# Designing a minibinder for a Saccharibacter DUF2849 protein

How can a small helical protein grip a surface that mixes greasy side chains, exposed backbone and charges? Nonpolar groups need a close fit, while polar groups need partners to replace the water they lose. The DUF2849 domain-containing protein from Saccharibacter poses this problem for a 94-residue minibinder.

Target sequence: MKRLSHLSPDECVLLTAARLLDGRIVWRGQDGRWFDRVAQATCLTAEESAAALEEATAQAARQGVMGVYPVVARKGAPPQPVSMKEHIRAFGPTVHPEFSYAPQPEASS

Starting binder: MSREEQIEKLANAIYRNISSIKPPKKEDVIYVLVNNMPLNYAKEILRKLFEKIKKKRKGLFELIKKWLKEEAKKGDYYSEDAKEALKVLEEVEQ

Here is the predicted structure of the unmutated complex.
């Protein structure tokens, strides 16, 4: 069953991708920008998600991301991906910088 | 940019991230590898990544092979993704 067509009232759709520059998992948010934190993701209705996915996919190369796909989440601050795999992808097993695969800011984080 | 160029760029970025972890730690490296399995092009990205690791850091390639085998046996959340990543690694090895 495709969950995107059968969302509960407390569910929404997030768009996620990988950033080419640093390989980080990113989330599409305000003004069609890509953010490192799932908390910044736009929660889309099922009706909104098809057009948003199409737009994000068309813009992906110009925005330096690839592999855009939709994720079902429970609404919240931050939204909570409903599948365990995507939940771990959004929040990771650790927050320590030495365990991150993303490039560190100039302040060593 | 072509699809092939995008795959190469992402594989290079992931390689740089893994290479910046010193010393390499199983938990961090496995996390990076299995979290790329949800992407539409995950296998192609992993193949390019493993080719680069094999060429530039053979010791790390053997270590990752060992770690993927261990993870695939656990029967936990990562096990199916680790099995798929291991298949790709073994294709590159041949």
């Amino acid at each position: 069953m495709k969950r995107l067509s059968h969302l509960s009232p407390d569910e929404c759709v997030l768009l996620t991708a990988a950033r080419l520059l640093d390989g980080r998992i990113v989330w599409r948010g305000q003004d069609g920008r890509w953010f490192d934190r799932v908390a910044q993701a736009t929660c889309l209705t099922a009706e909104e998600s098809a057009a948003a996915l199409e737009e994000a996919t068309a813009q992906a190369a110009r925005q330096g991301v690839m592999g855009v796909y939709p994720v079902v989440a429970r609404k919240g601050a931050p939204p909570q991906p409903v599948s365990m795999k995507e939940h771990i992808r959004a929040f990771g097993p650790t927050v320590h910088p030495e365990f991150s695969y993303a490039p560190q800011p100039e302040a060593s984080s | 940019m072509s699809r092939e160029e995008q795959i190469e760029k992402l594989a290079n970025a992931i390689y740089r991230n893994i290479s910046s972890i010193k010393p390499p730690k199983k938990e961090d490296v496995i996390y990076v590898l299995v979290n790329n399995m949800p992407l539409n092009y995950a296998k192609e990205i992993l193949r390019k990544l493993f080719e680069k690791i094999k060429k530039k850091r053979k010791g790390l390639f053997e270590l990752i092979k060992k770690w993927l085998k261990e993870e695939a046996k656990k029967g936990d959340y990562y096990s199916e993704d680790a099995k798929e990543a291991l298949k790709v690694l073994e294709e590159v090895e041949q």

All structures and outcomes here come from a structural model and remain unverified by experiment. Each variant is built on and compared with the reference, the best design up to that point. Mutations are always in the binder.

## Helix 1 and the neighbouring contacts

Problem: Binder A13, in helix 1, rests against target D22, and loop residue Y77 lies on target M84, K85 and I88. What does A13H/Y77M do?

Solution: Predicted affinity is much lower, and the model finds no reliable placement for the binder. Histidine may crowd D22, or methionine may cover less than the tyrosine ring. The starting design remains the reference.

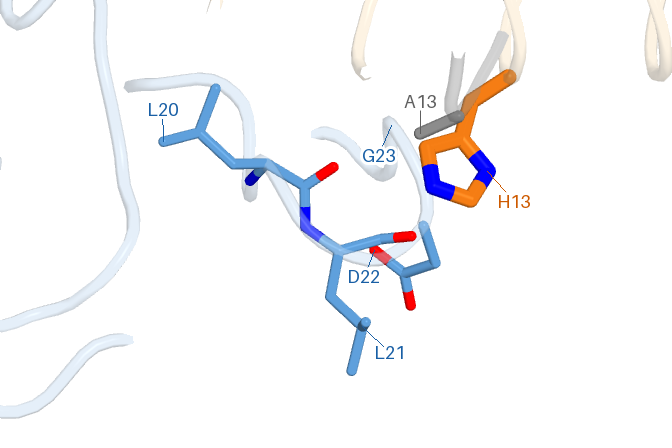
A13H beside target L20, L21, D22 and G23, with the old side chain gray, the new one orange and target residues blue. Throughout, dashed lines are the polar contacts of just the one model drawn; the text counts only contacts that most of the models share.

Problem: Binder L10 nestles among target A18, L20 and M66, while Y31, in helix 2, meets target I88, G92, P93 and Y101. How does L10F/Y31R fare?

Solution: It is rejected, with far lower predicted affinity and an uncertain binding position. Phenylalanine could be too bulky, and arginine brings charge to a largely nonpolar patch.

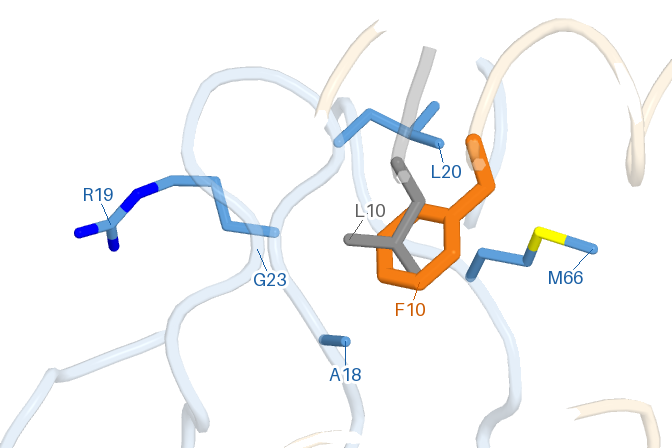
L10F with target A18, L20, G23 and M66.

Problem: Binder N17 hydrogen-bonds to the backbone of target D22 and touches target Y101, whereas I21 has no lasting contact. What if both change along with L10, in L10M/N17D/I21V?

Solution: Predicted affinity is again much lower, with no dependable pose, so the reference stays. Aspartate lacks asparagine's side-chain hydrogen-bond donor and brings negative charge near target D22, though the other mutations may contribute.

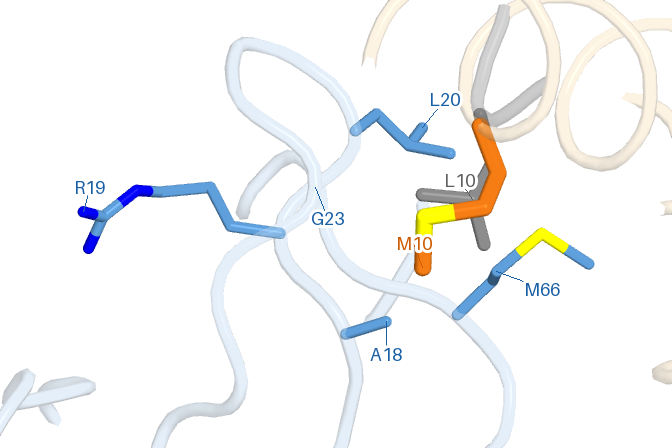
L10M with target A18, L20 and M66, the variant laid onto the reference pose.

Problem: Binder M1 grazes target L20, and Q6, in helix 1, lies against target L20 and M66. What follows from M1P/Q6H?

Solution: Much lower predicted affinity rules it out. The binder has no settled position, so contacts offer no explanation, but a rigid imidazole may fit less easily than flexible glutamine.

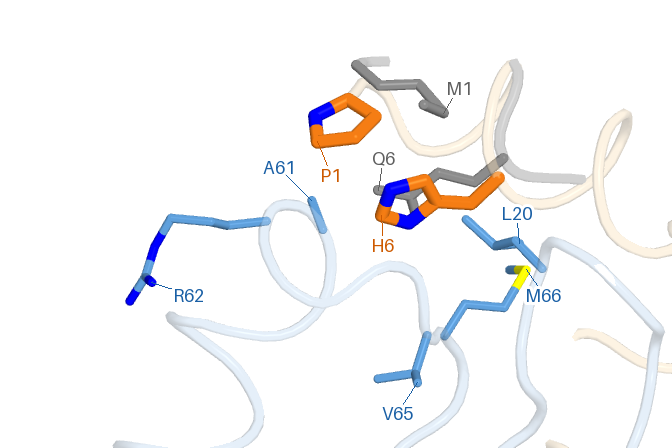
Q6H and M1P near target L20, A61 and M66, the variant laid onto the reference pose.

Problem: N17E/Y31N alters the binder's hydrogen bond to target D22 and its ring against target I88, G92 and P93. What is the effect?

Solution: The variant is set aside, its predicted affinity far lower and its placement unresolved. Glutamate, like aspartate, may be repelled by D22, while asparagine offers little nonpolar surface at position 31.

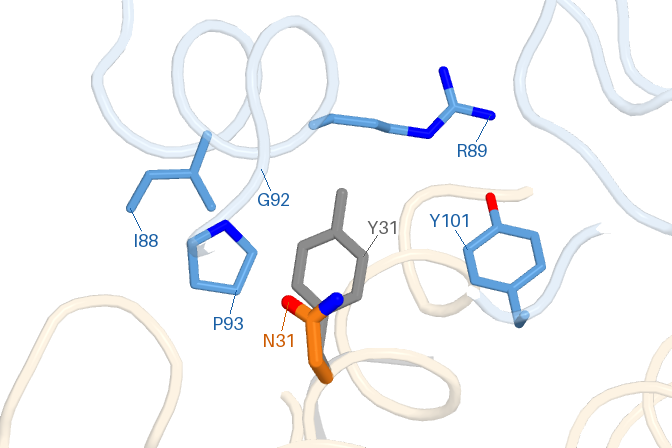
Y31N with target I88, G92, P93 and Y101, the variant laid onto the reference pose.

## Helix 1 and the binder's loops

Problem: Binder L10 sits by target A18, L20 and M66, and Y77 by target M84, K85 and I88. How does L10M/Y77D compare?

Solution: Predicted affinity is lower, and the reference is unchanged. No trustworthy pose emerges. Aspartate might pair with target K85, but it cannot replace a ring's cover of M84 and I88, and methionine may fit less snugly than leucine.

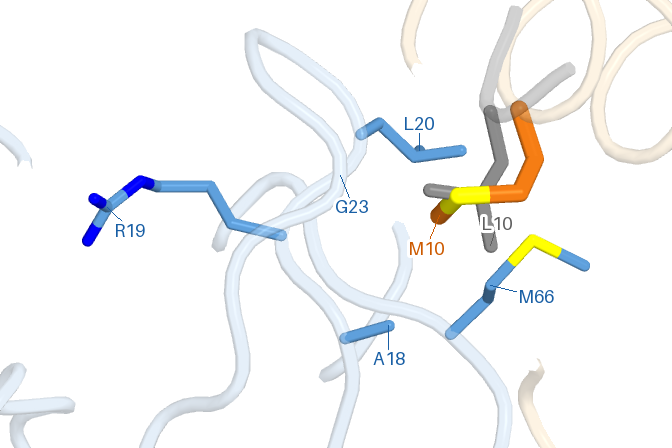
L10M beside target A18, L20, G23 and M66.

Problem: Binder K9, in helix 1, leans on target L20, and loop residue N40 only brushes target V68. What does K9M/N40Q bring?

Solution: Predicted affinity is higher, and this variant becomes the reference. M9 reaches both target L20 and L21, while Q40 lightly touches target G67. An uncharged, greasy chain plausibly suits the leucines better than lysine, although the two mutations are not tested apart.

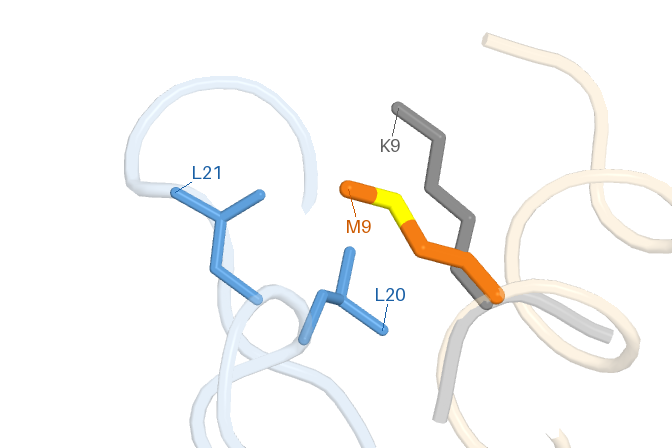
K9M with target L20 and L21.

Problem: Neither binder M37, in the loop after helix 2, nor E71, in helix 4, holds a persistent target contact. What happens with M37P/E71Y?

Solution: Predicted affinity is much higher, and both mutations carry forward. Neither new residue engages the target, but contacts elsewhere rearrange. Binder N36 gains a hydrogen bond to the backbone of target G23 and touches target I25, and binder L10 reaches G23. Binder N35, P38 and L39 lose target I25, Y69 and G67, respectively. Proline may favorably restrict the loop's shape, though Y71 could also matter.

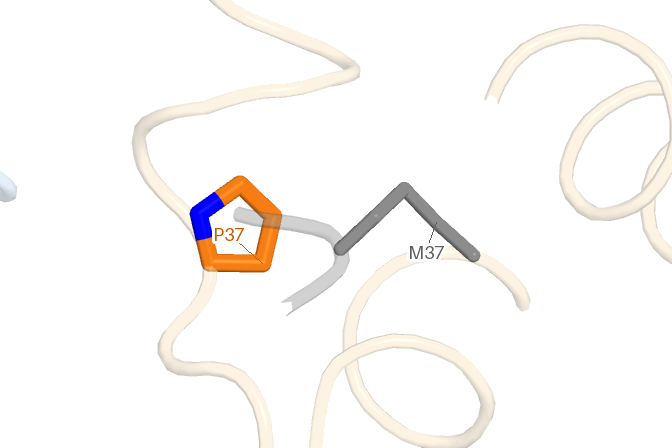
M37P, with the old binder laid onto the new pose and no target residue close enough to draw.

Problem: Binder L10 now meets target A18, L20, G23 and M66. In the loop, L39 touches target Y69, and Y41 target M66 and G67. What does L10T/L39R/Y41F do?

Solution: The reference stands, as predicted affinity is far lower. T10 keeps only M66, while F41 retains the tyrosine's contacts. R39 hydrogen-bonds to Y69 and forms a salt bridge with target E86, but sits near the positive target K85 and R89. Lost nonpolar contact and charge repulsion probably outweigh the new bonds.

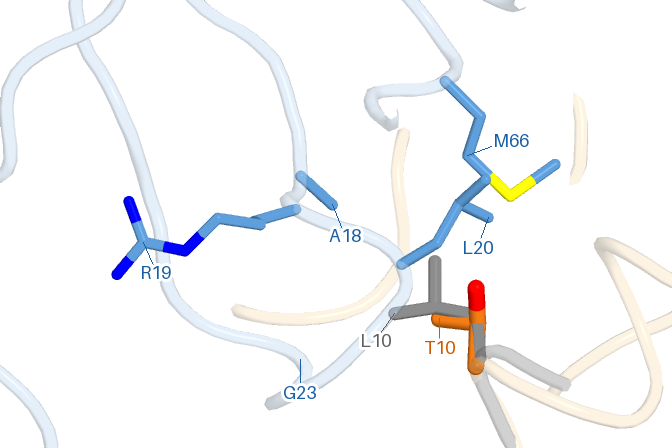
L10T with target A18, L20, G23 and M66.

## Helix 2 and the flanking surfaces

Problem: Binder Y31 covers target I88, G92 and P93 and hydrogen-bonds to the backbone of target R89. Q40 bonds to the backbone of target V68 and touches target G67 and Y69, while Y77 covers target M84 and I88. How does Y31V/Q40I/Y77A fare?

Solution: Predicted affinity is much lower, and the variant is dropped. V31 and I40 make no stable contact, and A77 just skims target K85. Binder L10, N36 and P38 also lose contacts. Shorter side chains and the lost glutamine amide likely loosen several areas together.

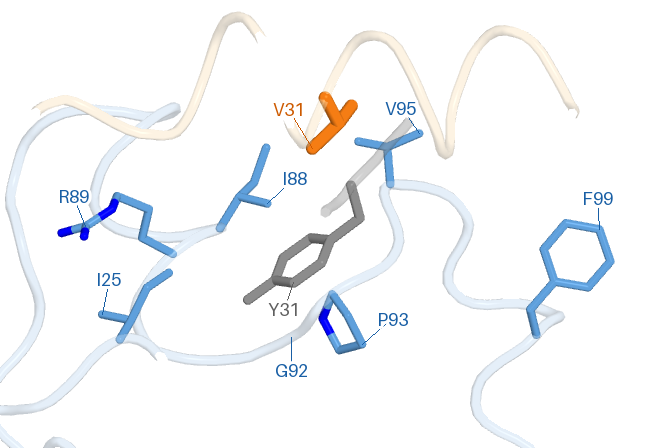
Y31V with target I25, I88, R89, G92 and P93.

Problem: Binder Y31 has the same partners, L39 touches target Y69, and K58, in helix 4, has no regular target contact. What comes of Y31F/L39P/K58P?

Solution: Higher predicted affinity makes this the new reference. F31 gives up the hydrogen bond but lies against target I25, I88, R89, G92 and P93. P39 keeps Y69, and P58 stays off the interface. The ring appears to fit well and P39 may stiffen the loop, but no single mutation can be credited.

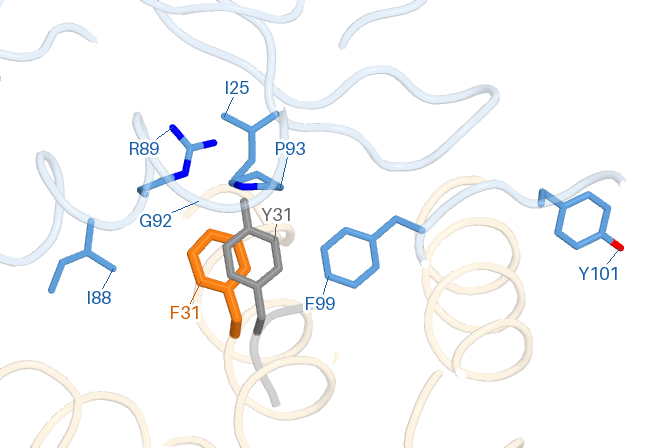
Y31F among target I25, I88, R89, G92 and P93.

Problem: Binder F31 occupies that patch, Y78 in helix 5 touches target I88, and S20 in helix 1 has no consistent partner. What does S20Q/F31I/Y78I change?

Solution: Predicted affinity is about the same, so the reference is kept. The binder shifts, leaving I31 in faint contact with I88, and Q20 and I78 without lasting partners. Binder L10 gains target M66, while N36 loses its bond to target G23. These contacts do not explain why losing both rings costs so little.

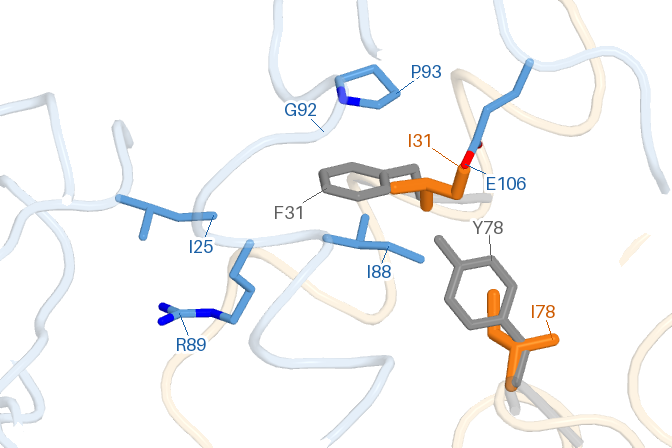
F31I and Y78I with target I25, I88, R89, G92 and P93.

Problem: Binder R16, in helix 1, hydrogen-bonds to the backbone of target L21, and loop residue P38 rests on target A18 and G67. What about R16I/P38Y?

Solution: The pair gives much lower predicted affinity and is discarded. I16 loses hold of the target, while Y38 keeps the proline's partners. Binder P37 gains target A18, but F31 loses target R89, and N36 loses target G23 and I25. Isoleucine cannot supply arginine's hydrogen bond, and replacing proline may disturb the loop.

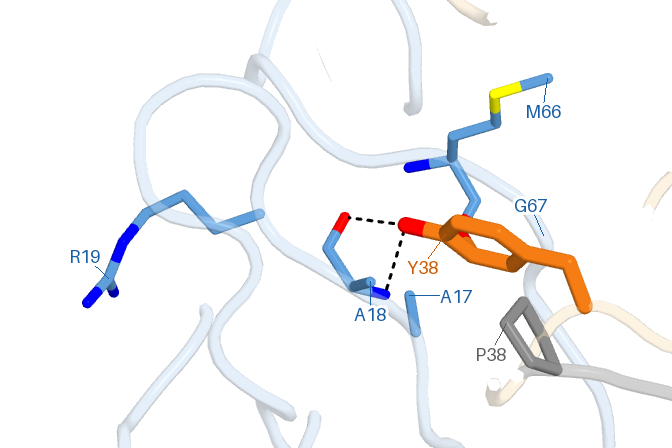
P38Y with target A18, R19, M66 and G67.

Problem: Binder F31 contacts target I25, I88, R89, G92 and P93, and S20 remains unengaged. What results from S20N/F31Y?

Solution: Predicted affinity hardly changes, and neither mutation is adopted. Y31 regains the backbone bond to R89 and trades I25 for target Y101 and A102. Binder N17, I21 and D28 also reach Y101, while N20 stays unengaged. Either ring seems acceptable, so removing the hydroxyl may not explain the earlier gain.

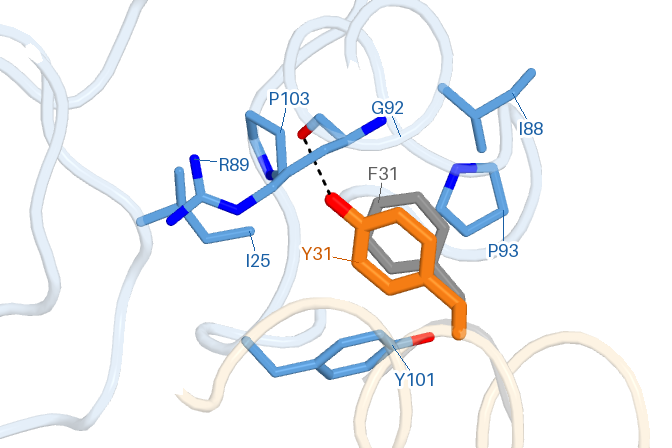
F31Y with target I25, I88, R89, P93 and Y101.

Problem: Binder Y41 lies on target M66 and G67, and Y77 on target M84 and I88. How does Y41M/Y77L compare?

Solution: Predicted affinity is lower, leaving the reference in place. Both replacements keep those partners, and L77 adds target K85. The contacts alone do not account for the loss, though broad, rigid rings may fit these surfaces better.

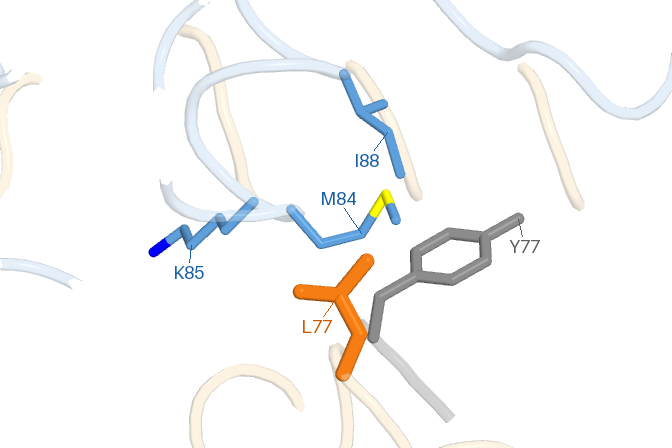
Y77L with target M84, K85 and I88.

Problem: Binder A13 adjoins target D22, and F31 fills its patch around target I88. Q40 bonds to the backbone of target G67 and V68 and touches target Y69. What does A13R/F31H/Q40Y do?

Solution: Predicted affinity is far lower, and the variant is not kept. R13 touches D22 without a salt bridge, H31 retains only target I88 and P93, and Y40 only Y69. Binder R16 loses its bond to target L21, and L10 swaps target L20 for M66. Lost backbone bonds and a smaller, more polar ring are plausible causes.

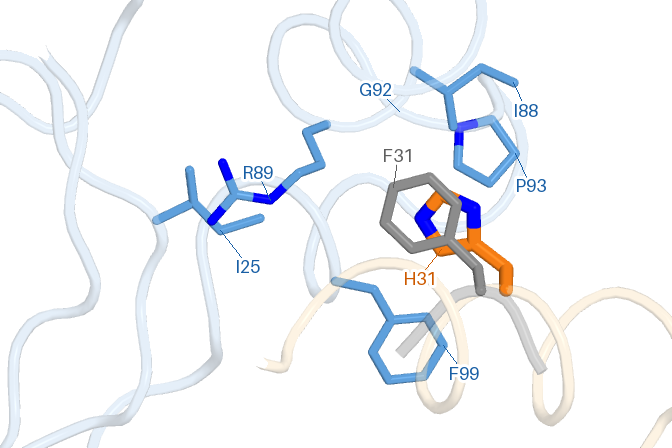
F31H with target I25, I88, R89, G92 and P93.

## What this target wants

The best design carries K9M/Y31F/M37P/L39P/N40Q/K58P/E71Y. Its modelled interface is confident, and its predicted affinity is much higher than at the start.

Final binder: MSREEQIEMLANAIYRNISSIKPPKKEDVIFVLVNNPPPQYAKEILRKLFEKIKKKRPGLFELIKKWLKEYAKKGDYYSEDAKEALKVLEEVEQ

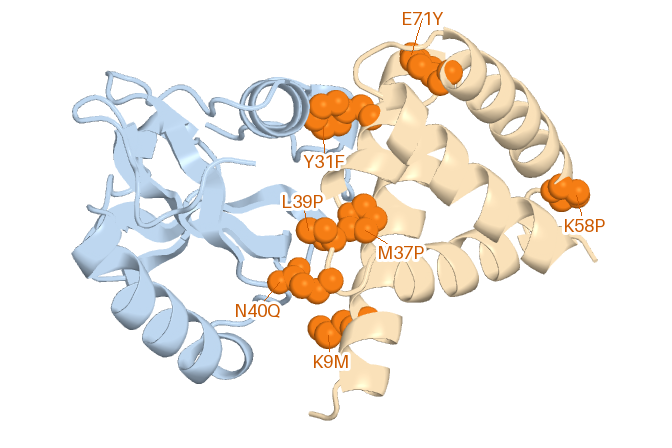
The final complex, with the target pale blue, the binder pale orange and side chains that differ from the start as orange spheres.

Because mutations always come in groups, each preference is an inference. In binder helix 1, the predictions favor nonpolar M9 and L10 against the target loop around L20, a small residue at 13, and R16 and N17 bonding to the backbone of target L21 and D22. Binder Q6 lies against target L20 and M66.

At binder position 31, they favor phenylalanine or tyrosine over target I88, G92 and P93, although isoleucine is tolerated in one shifted pose. The following loop does best with prolines at 37 to 39, flanked by the amides of N36 and Q40, which bond to target backbone. Binder Y41 covers target M66, Y77 covers target M84 and I88, and D81 pairs with target K85.

The predictions argue against acids at binder position 17, bulk at 13, charged or small polar residues at 31, positive charge at 39, and replacing L10 or Y77. Overall, they favor close nonpolar contact and hydrogen bonds to the target's backbone, presented by a loop that is probably held in shape by its prolines.